# Mutating a helical minibinder against tick acyl-coenzyme A thioesterase 13

The surface of a soluble enzyme poses an awkward chemical problem: its charged and polar groups are already well served by water. A binder has to replace the hydrogen bonds it displaces, keep like charges apart and find enough nonpolar surface to hold one orientation. Here the target is acyl-coenzyme A thioesterase 13 from ticks (Ixodoidea), and the binder is a 63-residue miniprotein with two main helices.

Target sequence: MAAYTLDGVRQLLQRVVSSGTFTRHFEAVRIVSAGDGKCTAEVTVNENILNNLGTMQGSFSASLVDVISTYALLTLRDVRNVSVDMNMSYVDKAVLGDMVLVEATTTKVGRSTAFLTVDIRNKKTGRLLVKGLHTKHLLNNMDYLGNKLESGATPAASSKA

Starting binder: MPRLTPEEYDREADRLQRRSFRLSRAYFRVKRSPDGDPALAARLKRAWKRSLRAFDVAYDRSQ

This is the structural model for those sequences.
Amino acid sequence: MAAYTLDGVRQLLQRVVSSGTFTRHFEAVRIVSAGDGKCTAEVTVNENILNNLGTMQGSFSASLVDVISTYALLTLRDVRNVSVDMNMSYVDKAVLGDMVLVEATTTKVGRSTAFLTVDIRNKKTGRLLVKGLHTKHLLNNMDYLGNKLESGATPAASSKA
Amino acid sequence: MPRLTPEEYDREADRLQRRSFRLSRAYFRVKRSPDGDPALAARLKRAWKRSLRAFDVAYDRSQ
């Protein structure tokens, strides 16, 4: 029942950006909303995330699917989790200056497994750019930041800010 | 009553977010350092949280 709030998710983004060079591309990411197993972010495509063909890098799209779906899960359950599977369908392209909307939804959270979906769309036109599926394994002995949970205890119920 | 426009709030939000990232990077650099000063880390954390809260307000007003 412990859950990250919007403020908590925005703080997690700050933590991700501070962790390394690749994650610095997330400085362009804005968390629009988070709660009830969902997280929506927006990002304007800038020069740092383009491939050599002038479109948004597929690897950056995959990192958006990974990170934003994880935040969606954390609004329901504050536990350590690891990716089991990610499936990416690259449907269309985003170019420099496009604003993309990243909409992650938790489809199901079981005891040890979570299933999430992510749509990345052009915000202006609504056109689907990427469809992501993400399956995660839950490590119920730790919260997301790595603090141990007591054996058999539920995650802390307090809001994360 | 004088108020900022949504566009002005958007520019303010961009500035505050850049500041928040600078402060969070500084905080985590000191906190993760074996020789990091705990008092400096605490000051950086407070400044970071203030800046992030201000960003949240400006961003929400720009919407």

All structures and outcomes come from computation, and none has been measured at the bench. Each design is compared with the baseline, the best design up to that point. The first baseline is the starting binder, which has no reliable predicted position on the target. Mutations always refer to the binder.

## Design 1: F21H/R25K/F55W

F21H/R25K/F55W ranks worse than the baseline. On helix 1, a phenylalanine becomes a more polar ring and an arginine becomes lysine, while helix 2 gains a bulky indole. Neither binder docks convincingly, so there are no dependable contacts to explain the drop.

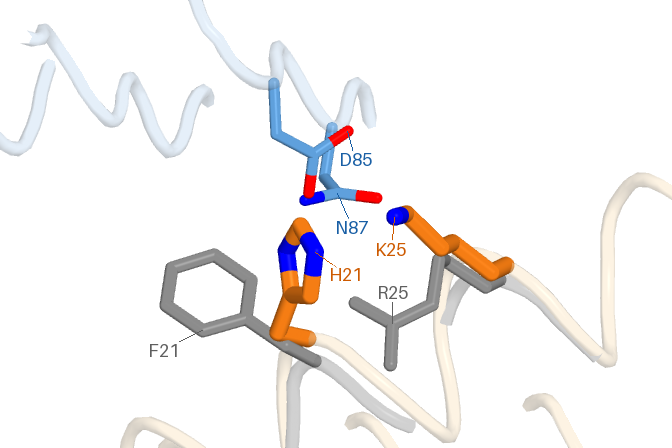
F21H and R25K near target D85 and N87, with the old binder laid onto the new pose; old side chains are gray, new ones orange and target residues blue. In every panel, a dashed line is a polar contact in that particular model; the text follows the consensus of the predictions, so the two can differ.

## Design 2: F28L/Y59N

The pair F28L/Y59N also ranks worse. Each helix gives up an aromatic ring, for leucine at 28 and a small amide at 59. That leaves less surface to bury, though the placement is too uncertain to make this an explanation.

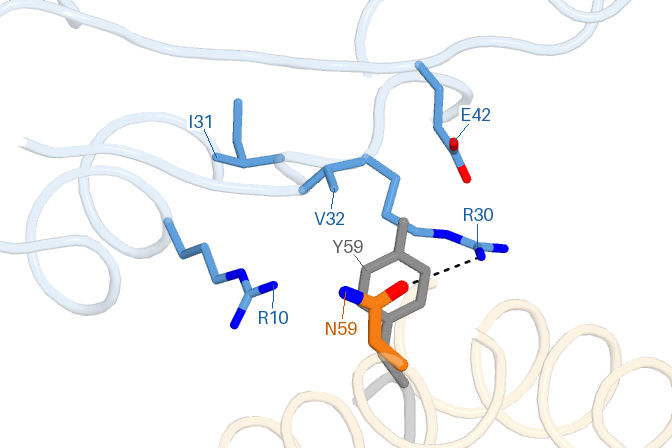
Y59N with target R10, R30, I31, V32 and E42.

## Design 3: F21M/D60A

With F21M/D60A, the ranking falls. Methionine keeps position 21 on helix 1 hydrophobic but makes it flexible, and alanine removes a negative charge near the end of helix 2. The binder still finds no definite site.

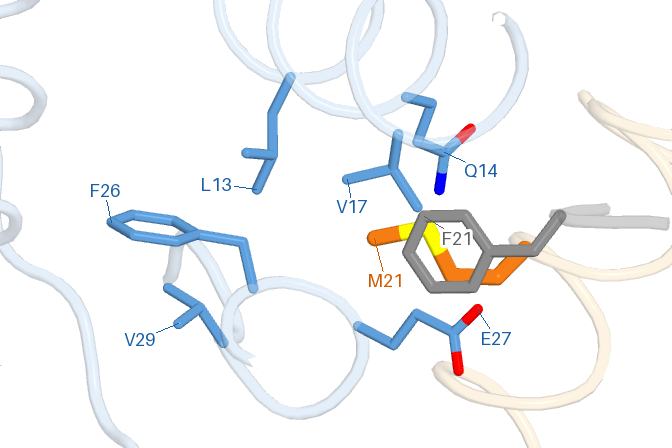
F21M among target L13, Q14, V17, F26, E27 and V29.

## Design 4: D56T/Y59I

D56T/Y59I comes out worse than the starting binder. An acid and a tyrosine about a turn apart on helix 2 become β-branched residues, which generally suit helices poorly. Neither can be assigned a target partner.

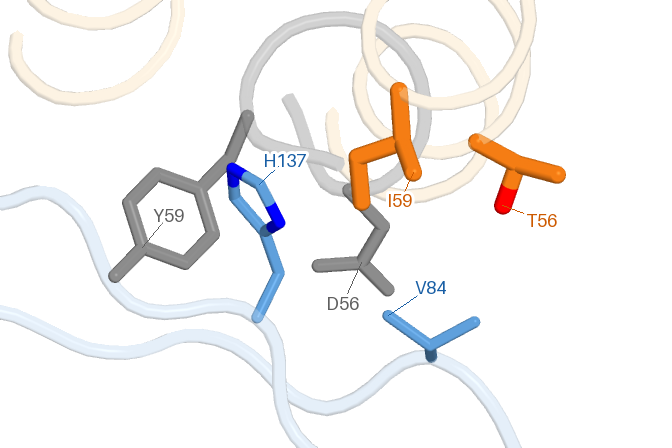
D56T and Y59I near target V84 and H137, with the old binder laid onto the new pose.

## Design 5: R25E/K49F

The baseline also ranks above R25E/K49F. This design reverses a charge on helix 1 and replaces a lysine on helix 2 with an aromatic ring. Docking stays unresolved, and the two effects cannot be separated.

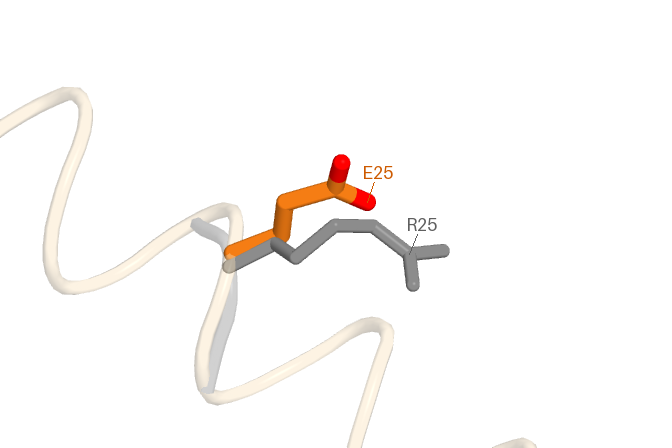
R25E, with the old binder laid onto the new pose and no target residue close enough to draw.

## Design 6: F28V/Y59L

F28V/Y59L ranks worse. The rings removed in design 2 are now both replaced by aliphatic side chains. Keeping these positions nonpolar is not enough to produce a credible complex.

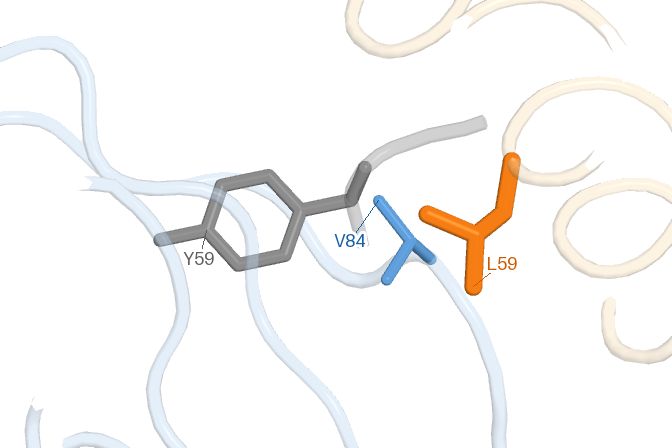
Y59L near target V84, with the old binder laid onto the new pose.

## Design 7: S20Y/F55W/D56Q

Combining S20Y/F55W/D56Q gives a worse ranking. Both helices gain aromatic bulk, and the acid at 56 becomes a neutral amide. The larger rings offer more packing surface, but no consistent fit emerges.

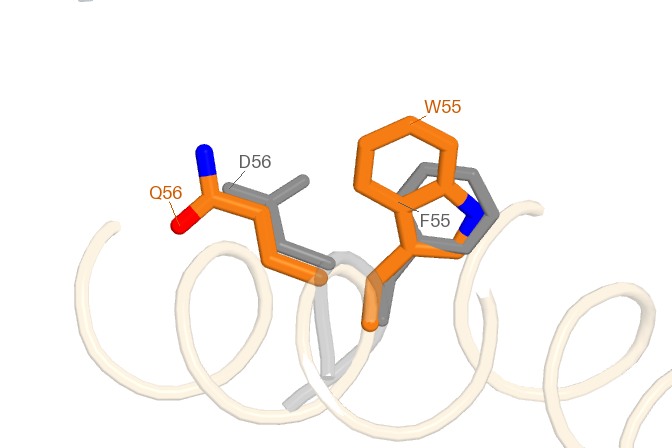
F55W and D56Q, with the old binder laid onto the new pose and no target residue in drawing range.

## Design 8: L52K/R53E

L52K/R53E falls below the baseline. On helix 2, a hydrophobic residue becomes positive and its positive neighbour becomes negative. With the binder still unplaced, contacts cannot say which change matters.

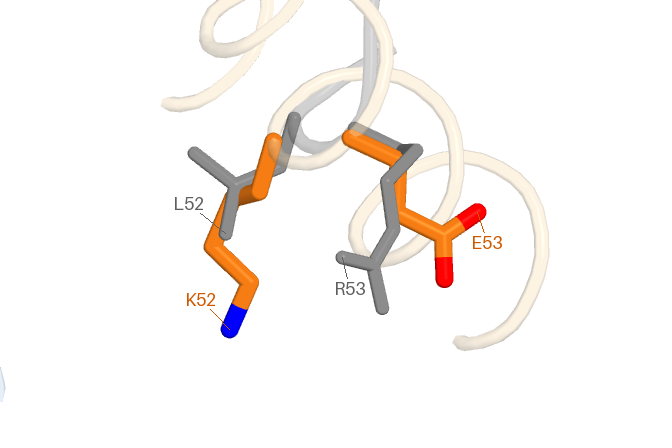
L52K and R53E, with the old binder laid onto the new pose and no target residue nearby.

## Design 9: R25F/F28L

R25F/F28L likewise ranks worse. Helix 1 loses a charge, and its phenylalanine in effect moves back about a turn, making a more hydrophobic patch. That patch finds no trustworthy partner.

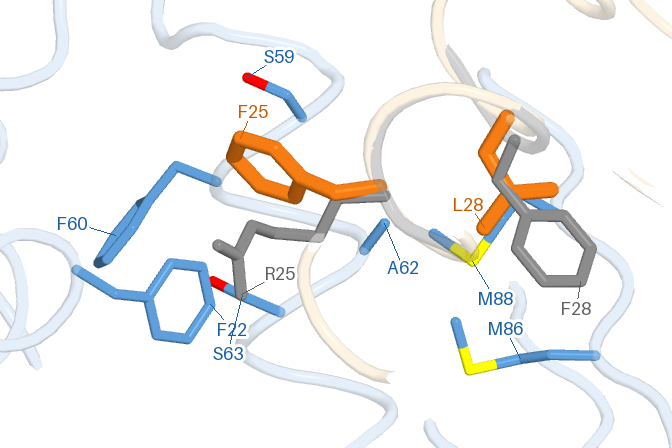
R25F and F28L near target F22, F60, M86 and M88, with the old binder laid onto the new pose.

## Design 10: R25H/W48T/F55E

The result for R25H/W48T/F55E is a worse ranking. Position 25 on helix 1 gets a shorter, mostly neutral side chain, and two large aromatics on helix 2 turn polar. The orientation remains undefined, and the starting binder is still the baseline.

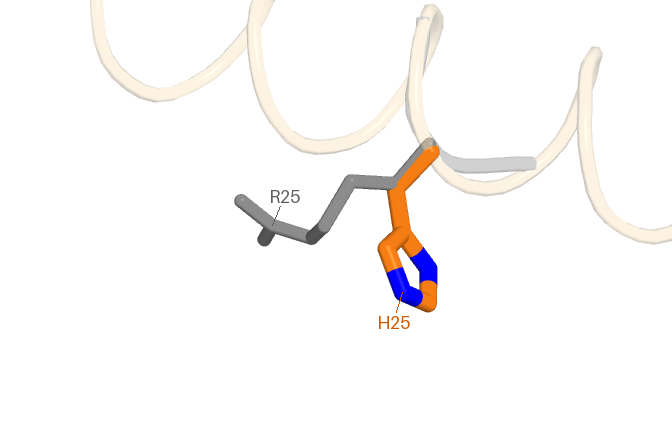
R25H, with the old binder laid onto the new pose and no target residue close enough to show.

## Design 11: R25K/D56Y

R25K/D56Y ranks far better and becomes the baseline. The binder now takes up a well-defined position. On helix 1, K25 rests against target S18 and forms a salt bridge with target E27. On helix 2, Y56 lies against target R10 and hydrogen-bonds to the backbone of target I31.

A tyrosine can use its ring to cover an arginine while its hydroxyl reaches a main-chain group, and having a foothold on each helix plausibly fixes the orientation. Neither mutation can take sole credit, and R25K in different company did not help design 1.

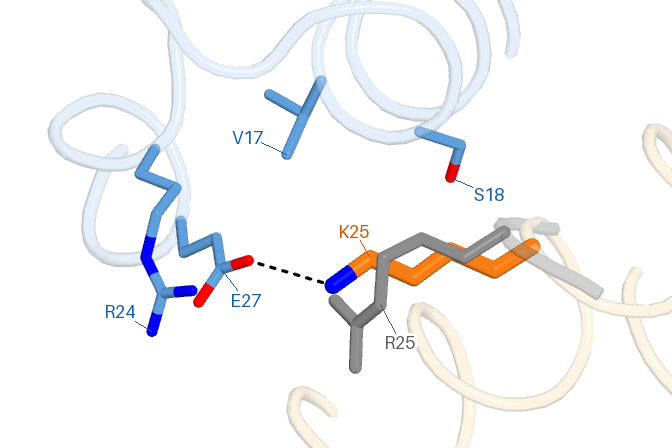
R25K with target V17, S18, R24 and E27.

## Design 12: D14Y/Y56W

D14Y/Y56W ranks far worse, and the defined pose disappears. In the baseline, binder D14 on helix 1 forms a salt bridge with target R30, which tyrosine cannot do. Tryptophan at 56 is broader than tyrosine and lacks its hydroxyl, so it may not reproduce the bond to the target I31 backbone. Either change could contribute.

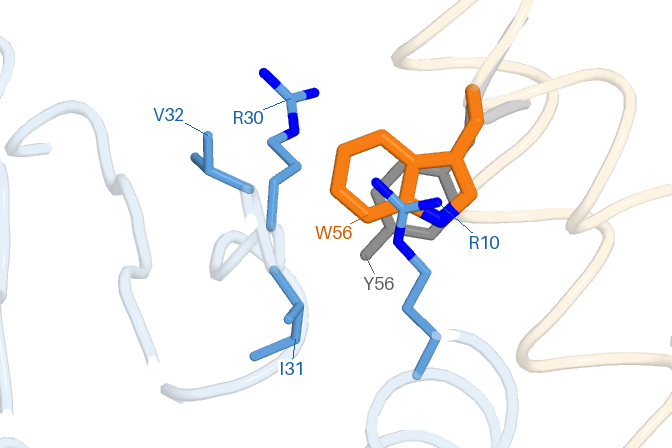
Y56W beside target R10, R30, I31 and V32, with the variant laid onto the earlier design's pose.

## Design 13: D14V/K25R

The ranking is worse for D14V/K25R, although the binder stays docked. V14 makes no lasting contact in place of the salt bridge to target R30. R25 still touches target S18, but it loses the pairing with target E27 and sits near the positive charge of target R24. Lysine and arginine thus appear not to be interchangeable here, though the two mutations share the result.

Elsewhere, binder Q17 loses its hydrogen bond to the target V29 backbone. A new salt bridge from binder R53 to target D7 and packing of Y56 on target R30 evidently do not compensate.

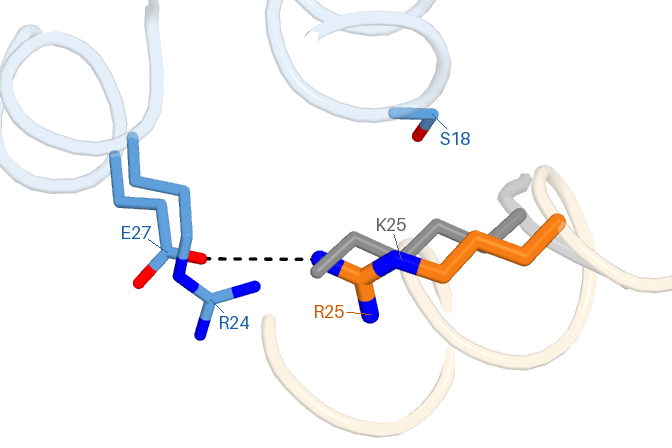
K25R with target S18, R24 and E27.

## Design 14: S20E/F21L/F28Y

S20E/F21L/F28Y, all on helix 1, ranks far worse. In the baseline, S20 hydrogen-bonds to target Q14, F21 nestles against target Q14, V17 and E27, and F28 leans on target R15.

The mutant docks differently. E20 forms a salt bridge with target R30 and a hydrogen bond with target T44, L21 meets target G97, and Y28 lies against target E47 and N48. These contacts look reasonable individually, but they replace the whole earlier fit. A small hydroxyl beside a broad ring probably suits the surface around target Q14 better.

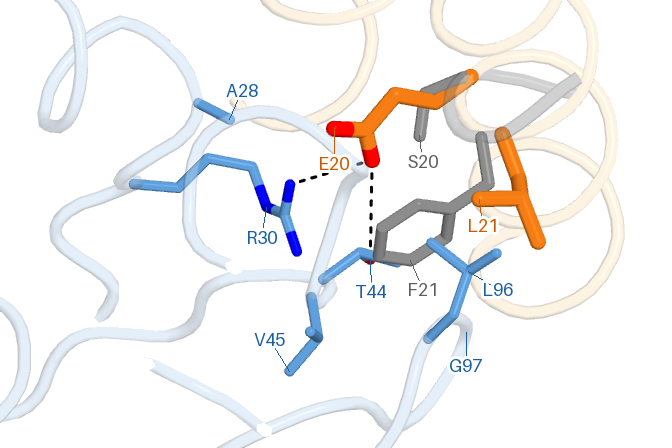
S20E and F21L near target A28, R30, T44 and G97, with the old binder laid onto the new pose.

## Design 15: K49S/Y56K

K49S/Y56K ranks far below the baseline and has no reliable pose. On helix 2, K49 had packed against target Q11, and serine is probably too short to do so. Lysine at 56 gives up the tyrosine's ring and hydroxyl and would bring a positive charge toward target R10. Repulsion is a plausible cause, but it is not tested alone.

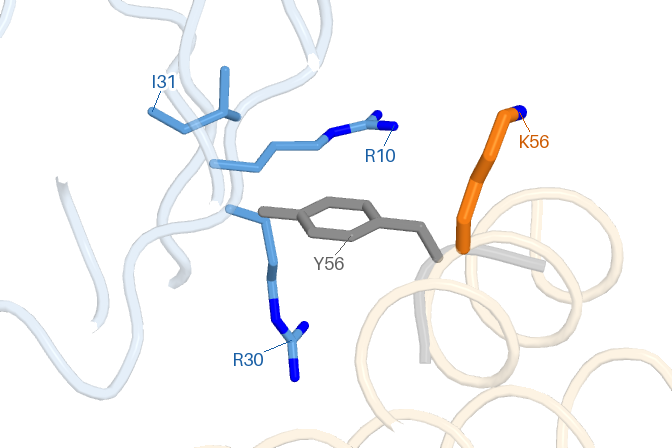
Y56K beside target R10, R30 and I31, with the variant laid onto the earlier design's pose.

## Design 16: Q17K/F28N/Q63E

A far worse ranking follows Q17K/F28N/Q63E, and the docking again becomes uncertain. Binder Q17 on helix 1 had hydrogen-bonded to the backbone of target E27 and V29 and to target R30. An amide both donates and accepts hydrogen bonds, whereas lysine only donates and would crowd R30 with like charge.

F28N also removes the ring that lay on target R15, and Q63E alters the terminal residue that hydrogen-bonded to target K123. Glutamate might suit that lysine, but any benefit is hidden in the combined result.

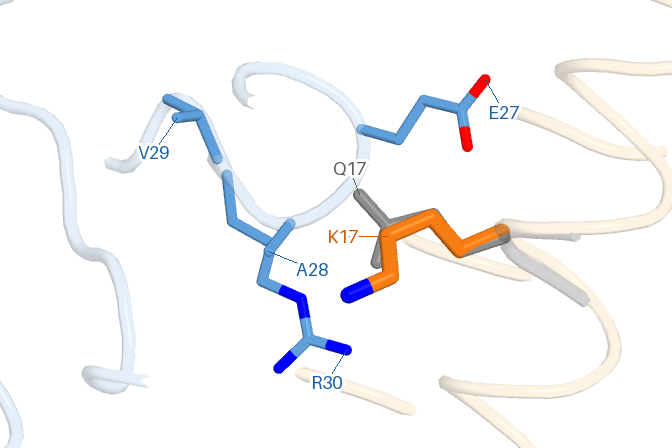
Q17K beside target E27, A28, V29 and R30, with the variant laid onto the earlier design's pose.

## Design 17: Q17N/K49F/Y56D

Q17N/K49F/Y56D ranks far better, and all three mutations enter the baseline. N17 keeps the hydrogen bonds to the backbone of target E27 and V29, and packs against target R30 instead of hydrogen-bonding to it. F49 covers target Q11 as lysine did, with a rigid, uncharged ring. D56 trades the tyrosine's contacts for a salt bridge with target R10.

Binder Y9 now hydrogen-bonds to target E42 and lies against E42 and M99. Meanwhile binder D14 loses its salt bridge to target R30, S24 its hydrogen bond to target S18, and L52 its contact with target Q11. The interface has readjusted, and the gain belongs to the combination.

Position 56 is back to its starting residue, so neither the tyrosine nor the D14 salt bridge is indispensable. K49F, part of the worse-ranked design 5, also has to be judged in context.

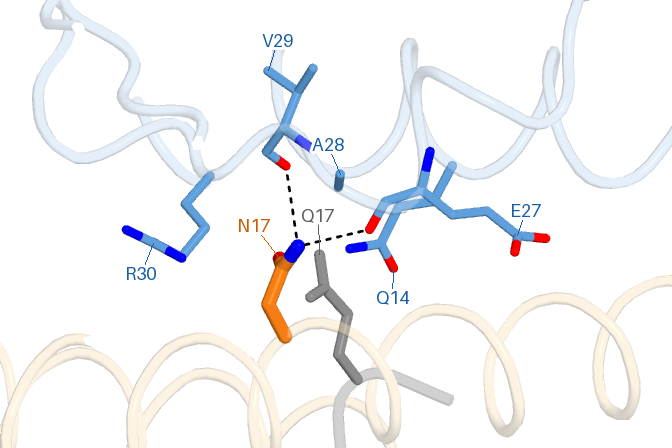
Q17N with target Q14, E27, A28, V29 and R30.

## Design 18: D10M/N17E/S20N

D10M/N17E/S20N ranks far worse, and the binder loses its settled position. All three sites are on helix 1. D10 had formed a salt bridge with target R30 and a hydrogen bond with target T44, while packing on T44 and M99; methionine could replace only the packing. Glutamate at 17 cannot donate a hydrogen bond to a backbone carbonyl as asparagine can. N20 is bulkier than the serine that bonded to target Q14. Any of these could contribute.

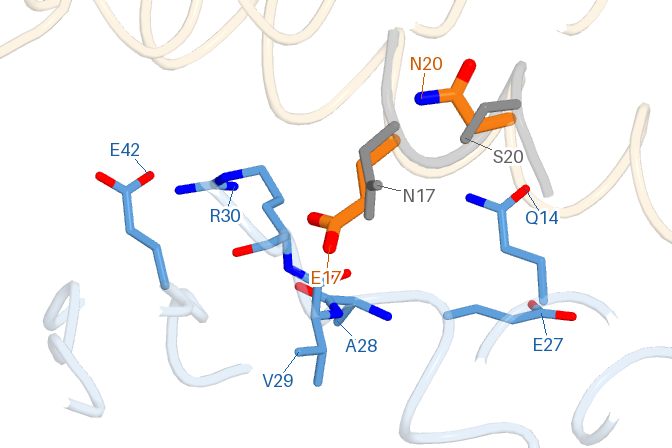
N17E and S20N near target Q14, E27, V29 and R30, with the variant laid onto the earlier design's pose.

## What this target wants from a binder

The best design is design 17, which ranks far better than the start and has a confidently predicted interface. Its net mutations are Q17N/R25K/K49F.

Final binder: MPRLTPEEYDREADRLNRRSFRLSKAYFRVKRSPDGDPALAARLKRAWFRSLRAFDVAYDRSQ

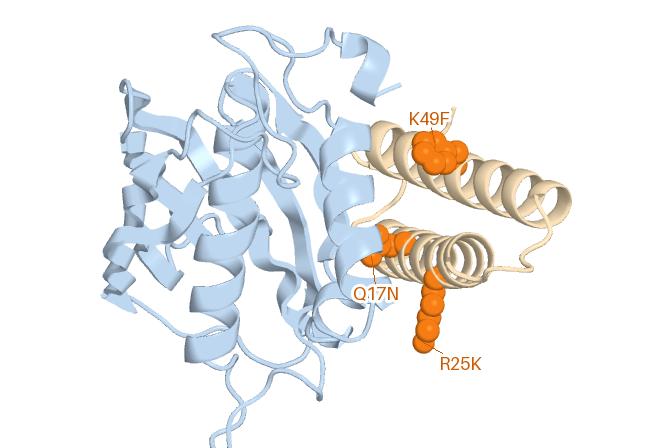
The final complex, with the target pale blue, the binder pale orange and side chains that differ from the start shown as orange spheres.

The predictions favor a binder that spans the target helix from D7 to S19 and the neighbouring stretch from E27 to V32, matching charges and laying rings over exposed side chains. Because the mutations come in groups, these preferences are inferences, and some rest on the final model alone.

On helix 1, they favor an acid at binder position 10 for target R30 and T44, with Y9 covering target E42 and M99 and a small A13 against R30. Position 17 suits a neutral amide that can engage the target backbone at E27 and V29. Serines at 20 and 24 hydrogen-bond to target Q14. F21 sits against target L13, Q14, V17 and E27, and F28 against R15 and S18. Lysine is the favored residue at 25, although it is not among the final model's steady contacts.

On helix 2, they favor aromatics: W48 on target Q11 and Q14, F49 on Q11, F55 on R30 and V32, and Y59 on V32. Binder D56 pairs with target R10, and binder R53 with target D7. Some like-charge encounters remain, with R53 near target R10 and binder R32, which contacts target S18 and S19, near target R15.

The predictions argue against a charge of either sign at 17, lysine or tryptophan at 56, loss of the acid at 10, enlarging the serine at 20, and replacing the rings at 21 and 28. They favor small polar side chains where the target offers hydrogen bonds, acids facing R10 and R30, and aromatic packing around them.